The target was the HTH merR-type domain-containing protein from Omnitrophica bacterium.

Target sequence: MQKGNLLTSQEIVRKFRITYQTLCHYTNIGLLNVTRKESNKRFYNERDIARRLKKIRQLREKDYSLKSILNEL

Starting nanobody, numbered sequentially along its chain: EVQLVESGGGLVQPGGSLRLSCAASGRITSDYTMGWFRQAPGQEREFVALISLRDGSTDYSDSAKGRFTISRDNAKNTVYLQMNSLKPEDTGVYFCAAANVLYMTEQYWGQGTQVTVSS

This is the structural model for those sequences.
């Protein structure tokens, strides 16, 4: 397993300072992608998550709905 | 502006069951996701279960899957955590949490309810 680019849900929440609720919701509706599942744990690619969260934040500042943001990713 | 009140904690024998309740008041909308986290003495608060207020979808930690069920009562703005097959490792303070998922960092916490599973 490549540890440098894959982070668990807990590591994502801590590193990017988002809530578990937001991480789970954004994953469920397709704004964020799980890169790998192993032993019931979700792993996210750090760079992909950073890029997507930056874009989501920018569009939310412009009052885009989450549905609209999905079309822009 | 969102208030959360937990109830239902207590002392239970291993293998027993408890049902936790979290009553939400204030400005709760369908954009909120609610859930349960727990904290054992000397450990970090850990995720247990979540439920979306929009569509009722759920998510569980590995330790909760198969034993715990999160649910909601739309009429009362209340979420529940049914905990079955309890183990001493489940001992801790259980916190209700709510977040508006349109925003990445805003969330609210209850004061917690103690669950003790003694062998």
């Amino acid at each position: 397993m490549q540890k440098g680019n894959l982070l668990t849900s807990q590591e994502i929440v801590r590193k990017f300072r988002i809530t578990y609720q937001t991480l789970c919701h954004y994953t469920n509706i397709g704004l964020l992608n799980v890169t790998r599942k192993e032993s019931n744990k979700r792993f996210y690619n750090e760079r992909d998550i950073a890029r997507r969260l930056k874009k989501i934040r920018q569009l939310r500042e412009k009052d885009y709905s989450l549905k609209s943001i999905l079309n822009e990713l | 502006e969102v208030q959360l009140v937990e109830s239902g904690g207590g002392l239970v024998q291993p293998g027993g069951s408890l049902r936790l309740s979290c009553a939400a008041s204030g400005r709760i909308t369908s954009d909120y996701t609610m859930g349960w986290f727990r904290q054992a003495p000397g450990q970090e608060r850990e995720f247990v279960a979540l439920i979306s207020l929009r569509d009722g979808s759920t998510d569980y930690s590995d330790s909760a899957k198969g034993r715990f069920t999160i649910s909601r009562d739309n009429a009362k703005n209340t979420v529940y955590l049914q905990m079955n097959s309890l183990k001493p490792e489940d001992t801790g303070v259980y916190f209700c949490a709510a977040a508006n998922v349109l925003y990445m960092t805003e969330q609210y916490w209850g004061q917690g309810t103690q669950v003790t599973v003694s062998s």

Every structure and outcome here came from computation, and none was measured in an assay.

The first replacement, Ala99Asp, weakened predicted binding, so the starting design remained our baseline, the best design so far. Ala99, in the binder's CDR3 loop, had rested against the target's Gln21. With aspartate, the binder could not be placed reliably, perhaps because a charge was hard to accommodate there.

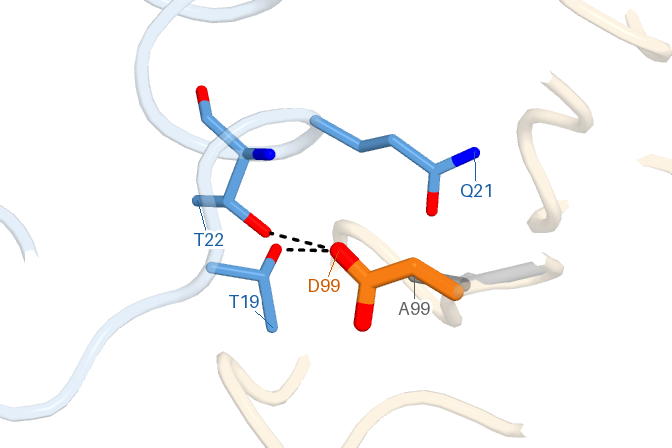
Ala99Asp near target Thr19, Gln21 and Thr22, with the old side chain gray, the new one orange and target residues blue. Only one of the repeated predictions is pictured each time, with dashes for its possible hydrogen bonds; only those that persist from model to model count as bonds in the text.

Put simply, Val101Pro with Met104Ala made the modelled binder stick less tightly. In CDR3, Val101 had touched target His25 and made a backbone hydrogen bond to Tyr26, while Met104 had nestled among target Ile18, Tyr26, Leu53, Ile56 and Arg57. No dependable complex emerged. Proline lacks a backbone NH and alanine would leave that pocket mostly empty, so either could have been responsible.

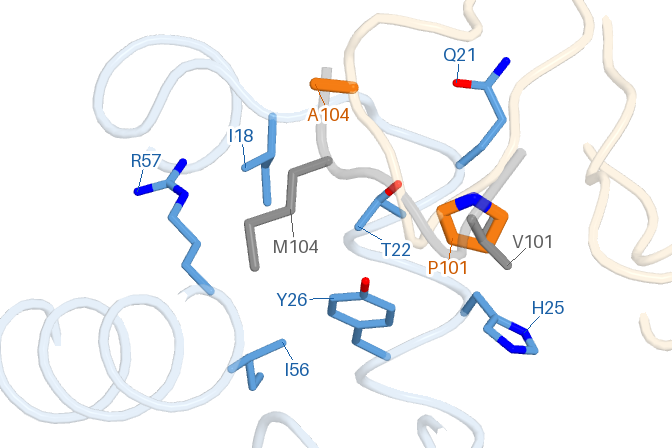
Val101Pro and Met104Ala, laid onto the earlier pose, with target Ile18, His25, Tyr26 and Ile56.

For Leu102Tyr, predicted affinity was compromised. This CDR3 leucine had lain against target Arg60 and Leu66, its backbone hydrogen-bonded to Arg60. The variant's position was uncertain, so we could only infer that a larger, rigid ring fitted that surface poorly.

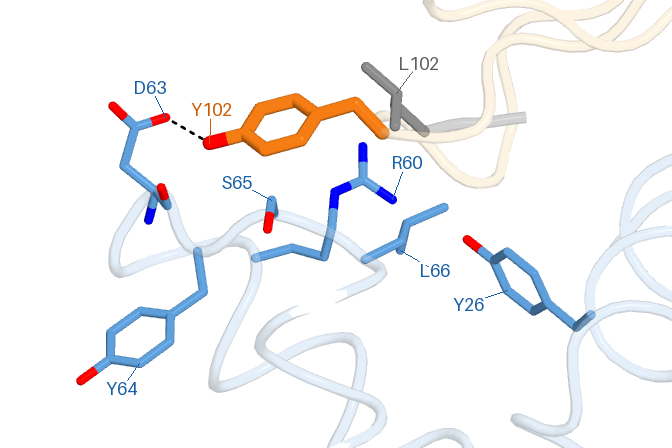
Leu102Tyr beside target Tyr26, Arg60 and Leu66.

For the binder carrying Val101Trp, computed association was disfavored relative to the baseline. Valine had fitted beside target His25 and Tyr26, whereas tryptophan gave no clear binding mode. The site may have had too little room for it.

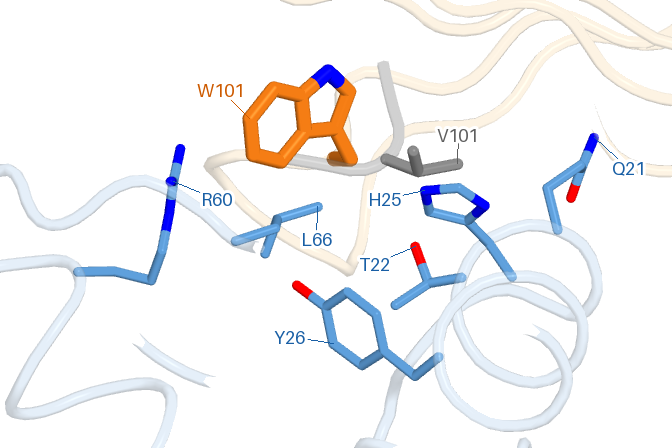
Val101Trp with target Thr22, His25 and Tyr26.

Against the target, the Thr33Arg variant was predicted to perform worse than the baseline. Thr33, in CDR1, had only grazed target Gln21, so there was little contact to lose. The binder's placement nevertheless became unreliable, suggesting that arginine's length or charge interfered.

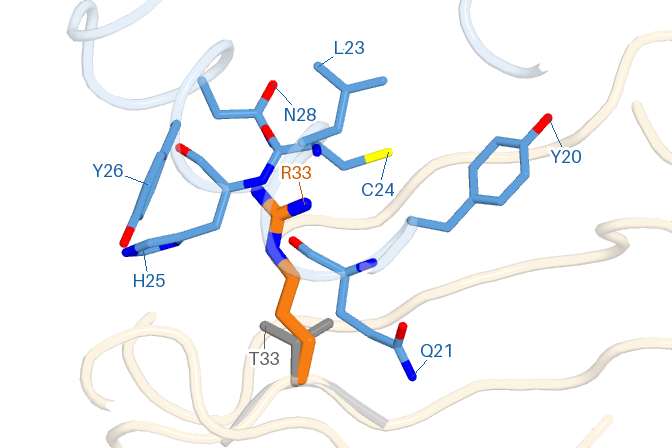
Thr33Arg, laid onto the earlier pose, near target Gln21, Cys24 and His25.

With Ser57His, the modelled interaction was favored, and this variant became the baseline. The CDR2 serine had made no lasting contact, but histidine reached the target's Asn28 and lay against it. The larger side chain seemed to extend the edge of the interface.

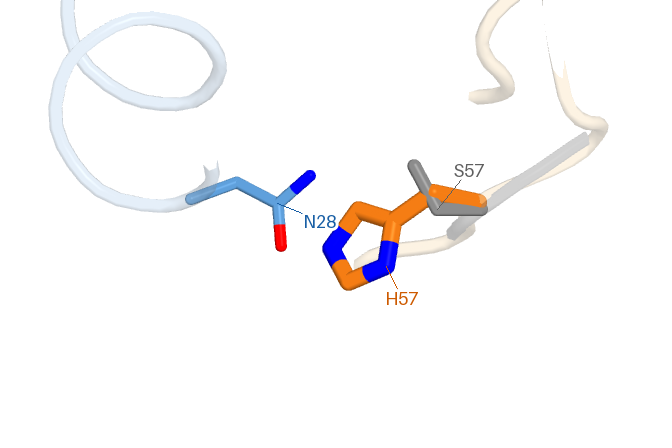
Ser57His beside target Asn28.

Ala99Ser with Val101Ser greatly weakened predicted binding, and neither was kept. In the new baseline, Ala99 had touched target Gln21, and Val101 had sat against target Gln21, Thr22 and His25. The two serines yielded no trustworthy arrangement. Lost nonpolar packing was a plausible cause, though this pair could not tell us which position mattered.

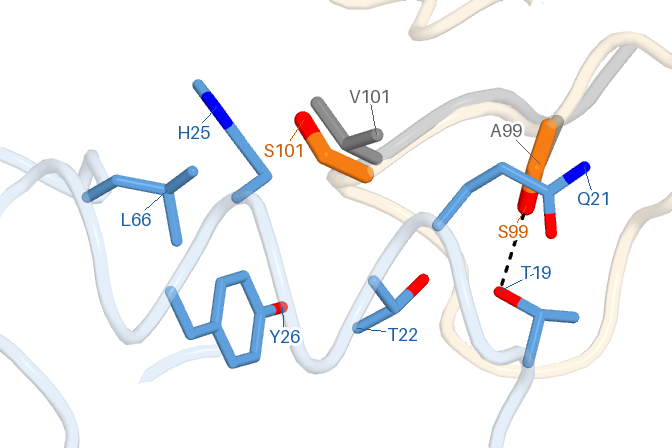
Ala99Ser and Val101Ser with target Thr19, Gln21, Thr22 and His25.

In short, Val101His with Thr105Ser was expected to make the binder hold on far less tightly. Thr105, in CDR3, had merely brushed target Arg17 and Thr19, while Val101 had fitted closely against the helix carrying target His25. That made the valine the likelier loss, but no reliable structure was available to check.

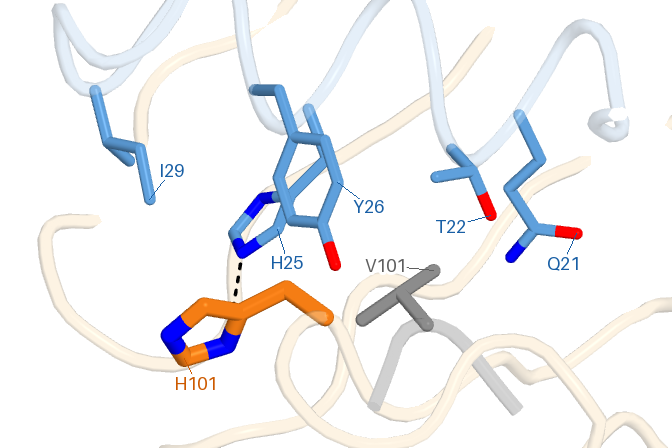
Val101His near target Thr22, His25 and Tyr26.

For Leu50Thr with Ala99Ser, predicted affinity was greatly improved, and both entered the baseline. Leu50, in CDR2, had leaned on target Tyr20, Gln21 and Cys24. Threonine kept the Cys24 contact and hydrogen-bonded to Gln21, while the binder's Ser99 bonded to target Thr19. Further hydrogen bonds joined binder His57 to target Asn28 and the binder's Ala97 backbone to target Gln21, although one from the binder's Tyr103 backbone to target Thr22 disappeared.

Small hydroxyl side chains apparently suited this polar patch, though neither replacement could take the credit alone. Since serine was acceptable at binder position 99 here, Val101Ser became the stronger suspect in the earlier pair of serines.

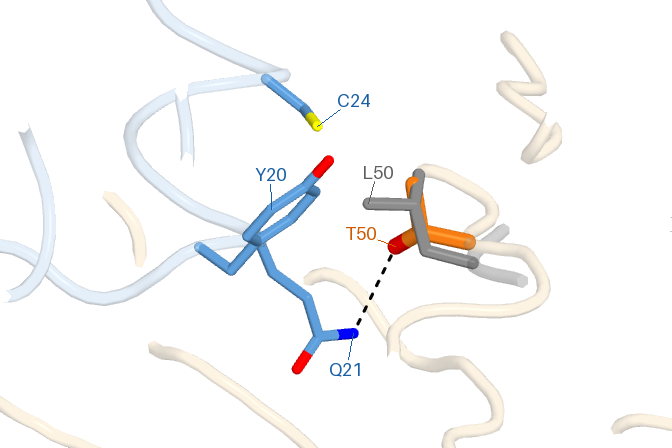
Leu50Thr with target Tyr20, Gln21 and Cys24.

For the binder carrying Leu102Asn and Tyr103Arg, computed association was strongly disfavored. Leu102 had touched target Leu66 and bonded through its backbone to Arg60, while its CDR3 neighbor Tyr103 had scarcely met the target. The variant could not be positioned with confidence. Asparagine may have sacrificed hydrophobic contact, or the new arginine may have been repelled by target Arg60.

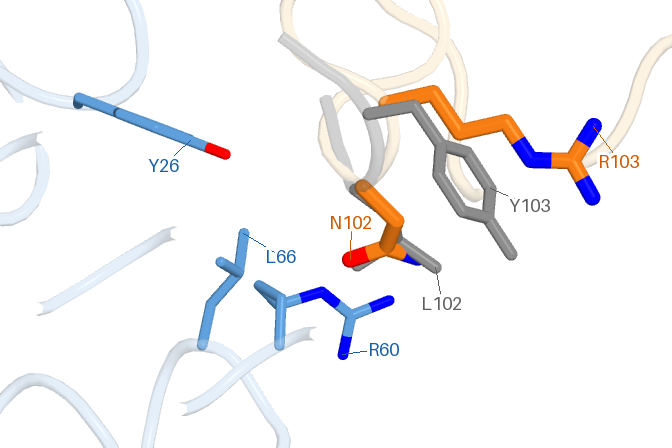
Leu102Asn and Tyr103Arg near target Tyr26, Arg60 and Leu66.

The variant with Ser52Gly and Asn100Asp performed far worse than the baseline in the prediction. In CDR2, glycine gave up a faint contact with target His25, and in CDR3, aspartate skimmed target Thr22 just as asparagine had. Elsewhere, binder Thr105 lost its packing against target Arg17, while binder Lys65 and Met104 gained hydrogen bonds. These contacts did not explain so large a drop.

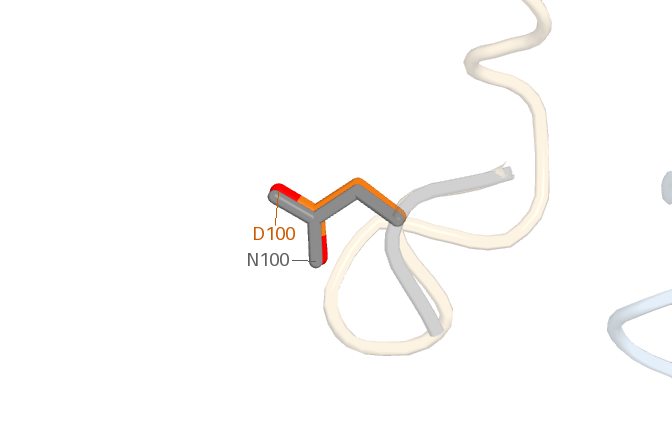
Asn100Asp, with no target residue close enough to be drawn.

With Ser99Asp and Gln107Thr, the modelled interaction was heavily disfavored, and no convincing complex formed. In CDR3, Ser99 had hydrogen-bonded to target Thr19, and Gln107 had rested on that same threonine while bonding to target Gln21. Aspartate had already fared poorly at position 99, but the shorter side chain at 107 could also have cost a bond.

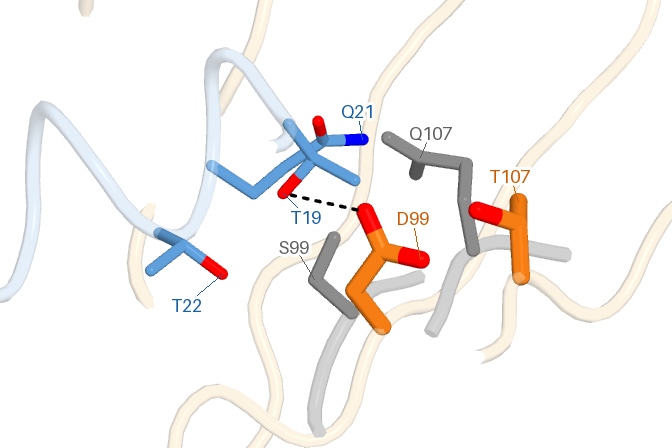
Ser99Asp and Gln107Thr with target Thr19, Gln21 and Thr22.

Thr105Glu with Glu106Asn improved predicted binding, and both were carried forward. The binder's Glu105 lay against target Arg17, as threonine had, and added a salt bridge to it. Its neighbor at 106 hardly touched target Thr19 before or after, and binder Val101 regained contact with target Thr22. The new charge pair was the natural explanation, though Glu106Asn may have contributed.

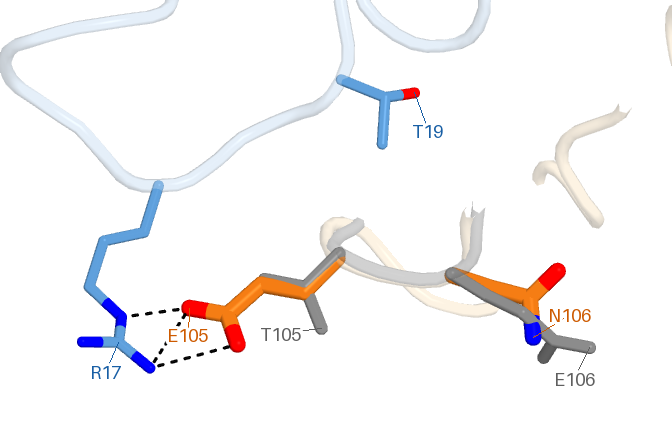
Thr105Glu and Glu106Asn beside target Arg17 and Thr19.

Put simply, Thr50Ile with Asp59Ser made the modelled binder stick far less tightly. Isoleucine still touched target Gln21 and Cys24 but had no hydroxyl to bond with Gln21. Serine at 59, also in CDR2, lost the salt bridge to target Arg42, and binder Glu105 switched its bridge from target Arg17 to Arg57. Packing alone evidently did not make up for the lost polar contacts.

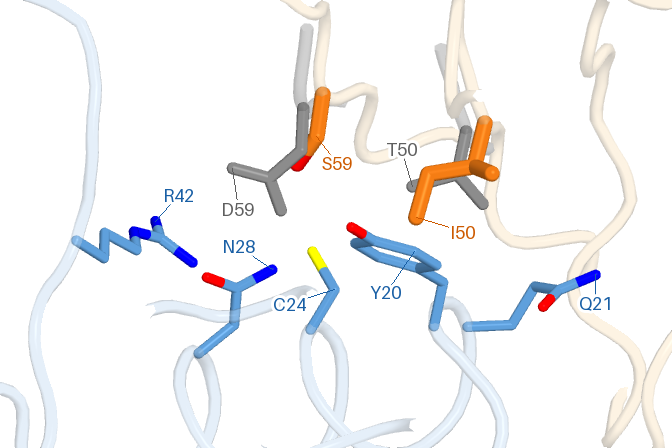
Thr50Ile and Asp59Ser with target Gln21, Cys24 and Arg42.

For Glu105Lys, predicted affinity was reduced. Lysine still lay against target Arg17, but the salt bridge vanished, as did hydrogen bonds from binder Thr50 to target Gln21 and from binder Asp62 to the backbone of target Asn40. This single replacement supported the idea that a negative charge suited position 105.

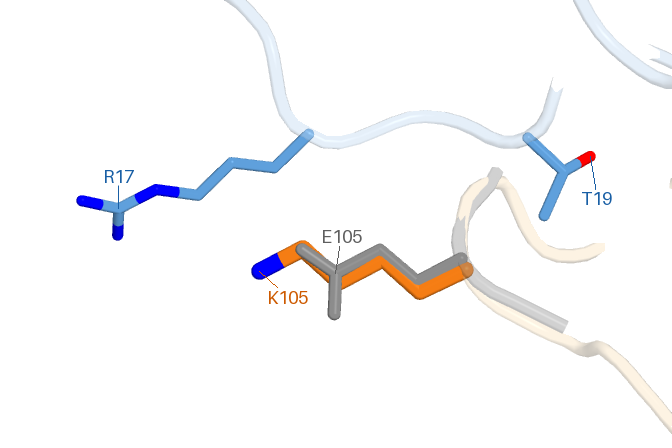
Glu105Lys near target Arg17 and Thr19.

For the binder carrying Ala98Ile and Glu105Tyr, computed association fell far below the baseline. Position 98, in CDR3, only brushed target Gln21 with either side chain. Tyrosine touched target Arg17 without pairing with its charge, and the binder's Thr50 and Asp62 lost the same hydrogen bonds as in the lysine variant. Isoleucine's bulk may also have disturbed the loop.

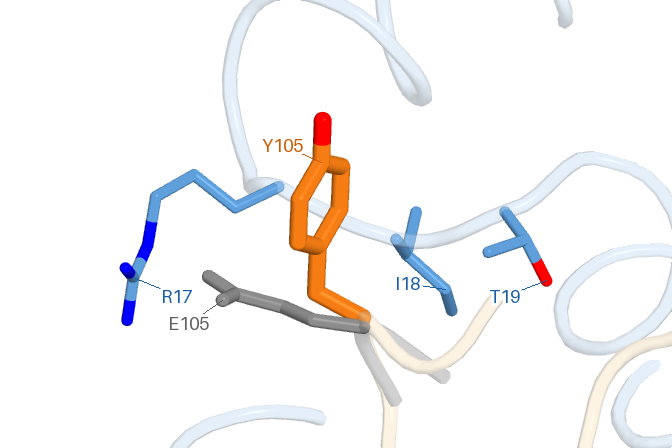
Glu105Tyr with target Arg17, Ile18 and Thr19.

Against the target, the variant with Thr50Arg and Asp59Thr was predicted to perform far worse than the baseline. The old side chains had supplied the hydrogen bond to target Gln21 and the salt bridge to Arg42. The binder's placement was now doubtful, possibly because arginine crowded a small site while threonine removed a complementary charge.

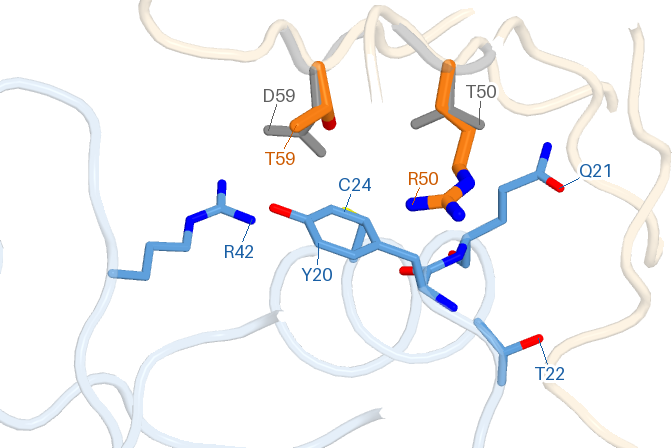
Thr50Arg and Asp59Thr, laid onto the earlier pose, near target Gln21, Cys24 and Arg42.

With Val101Ser and Leu102Met, the expected interaction was strongly disfavored. Val101 had covered target Thr22 and His25, and Leu102 had covered target Arg60 and Leu66. No credible binding mode remained. Every variant that replaced Val101 had lost ground, which pointed toward the serine without clearing the methionine.

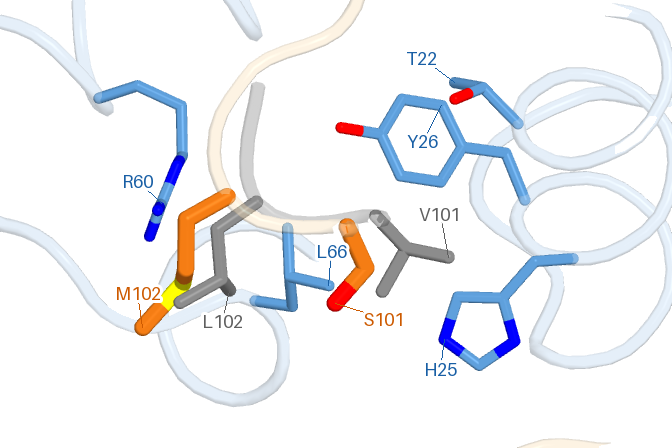
Val101Ser and Leu102Met with target Thr22, His25, Arg60 and Leu66.

The best design overall combined Leu50Thr, Ser57His, Ala99Ser, Thr105Glu and Glu106Asn. Its interface was modelled with confidence, and its predicted binding was far better than at the start.

Final sequence: EVQLVESGGGLVQPGGSLRLSCAASGRITSDYTMGWFRQAPGQEREFVATISLRDGHTDYSDSAKGRFTISRDNAKNTVYLQMNSLKPEDTGVYFCAASNVLYMENQYWGQGTQVTVSS

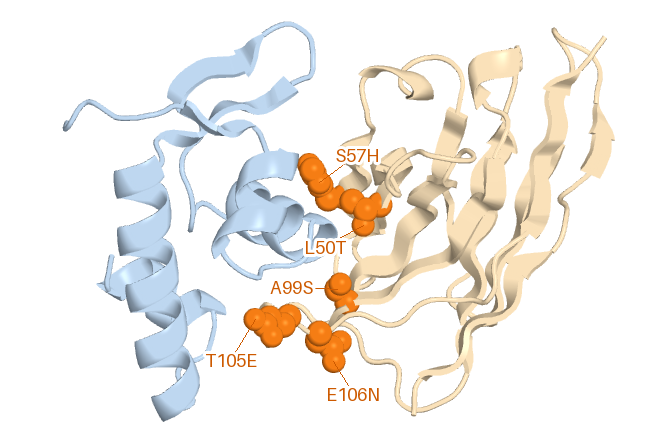
The whole final complex, with the target pale blue, the binder pale orange and side chains that differ from the start as orange spheres.

So what did this target want from a binder? The predictions favored a hydrophobic CDR3 stretch, with compact Val101 against target His25, Leu102 on target Arg60 and Leu66, and Met104 in the pocket around target Tyr26 and Ile56. Beside it, they favored small hydroxyl side chains at binder positions 50 and 99, which joined Gln107 in hydrogen-bonding to target Gln21 and Thr19. The binder's His57 reached target Asn28, and its framework residues Phe37 and Phe47, never varied, covered target Tyr20. Acidic side chains at binder positions 44, 59 and 105 paired with target Arg14, Arg42 and Arg17, respectively.

On the binder, the predictions argued against aspartate at 99, large aromatic rings at 101 or 102, and positive charge at 33 or 105. Less directly, through paired replacements, they also discouraged making 101 or 102 polar, shortening Met104, enlarging Thr50 or removing the charge at 59.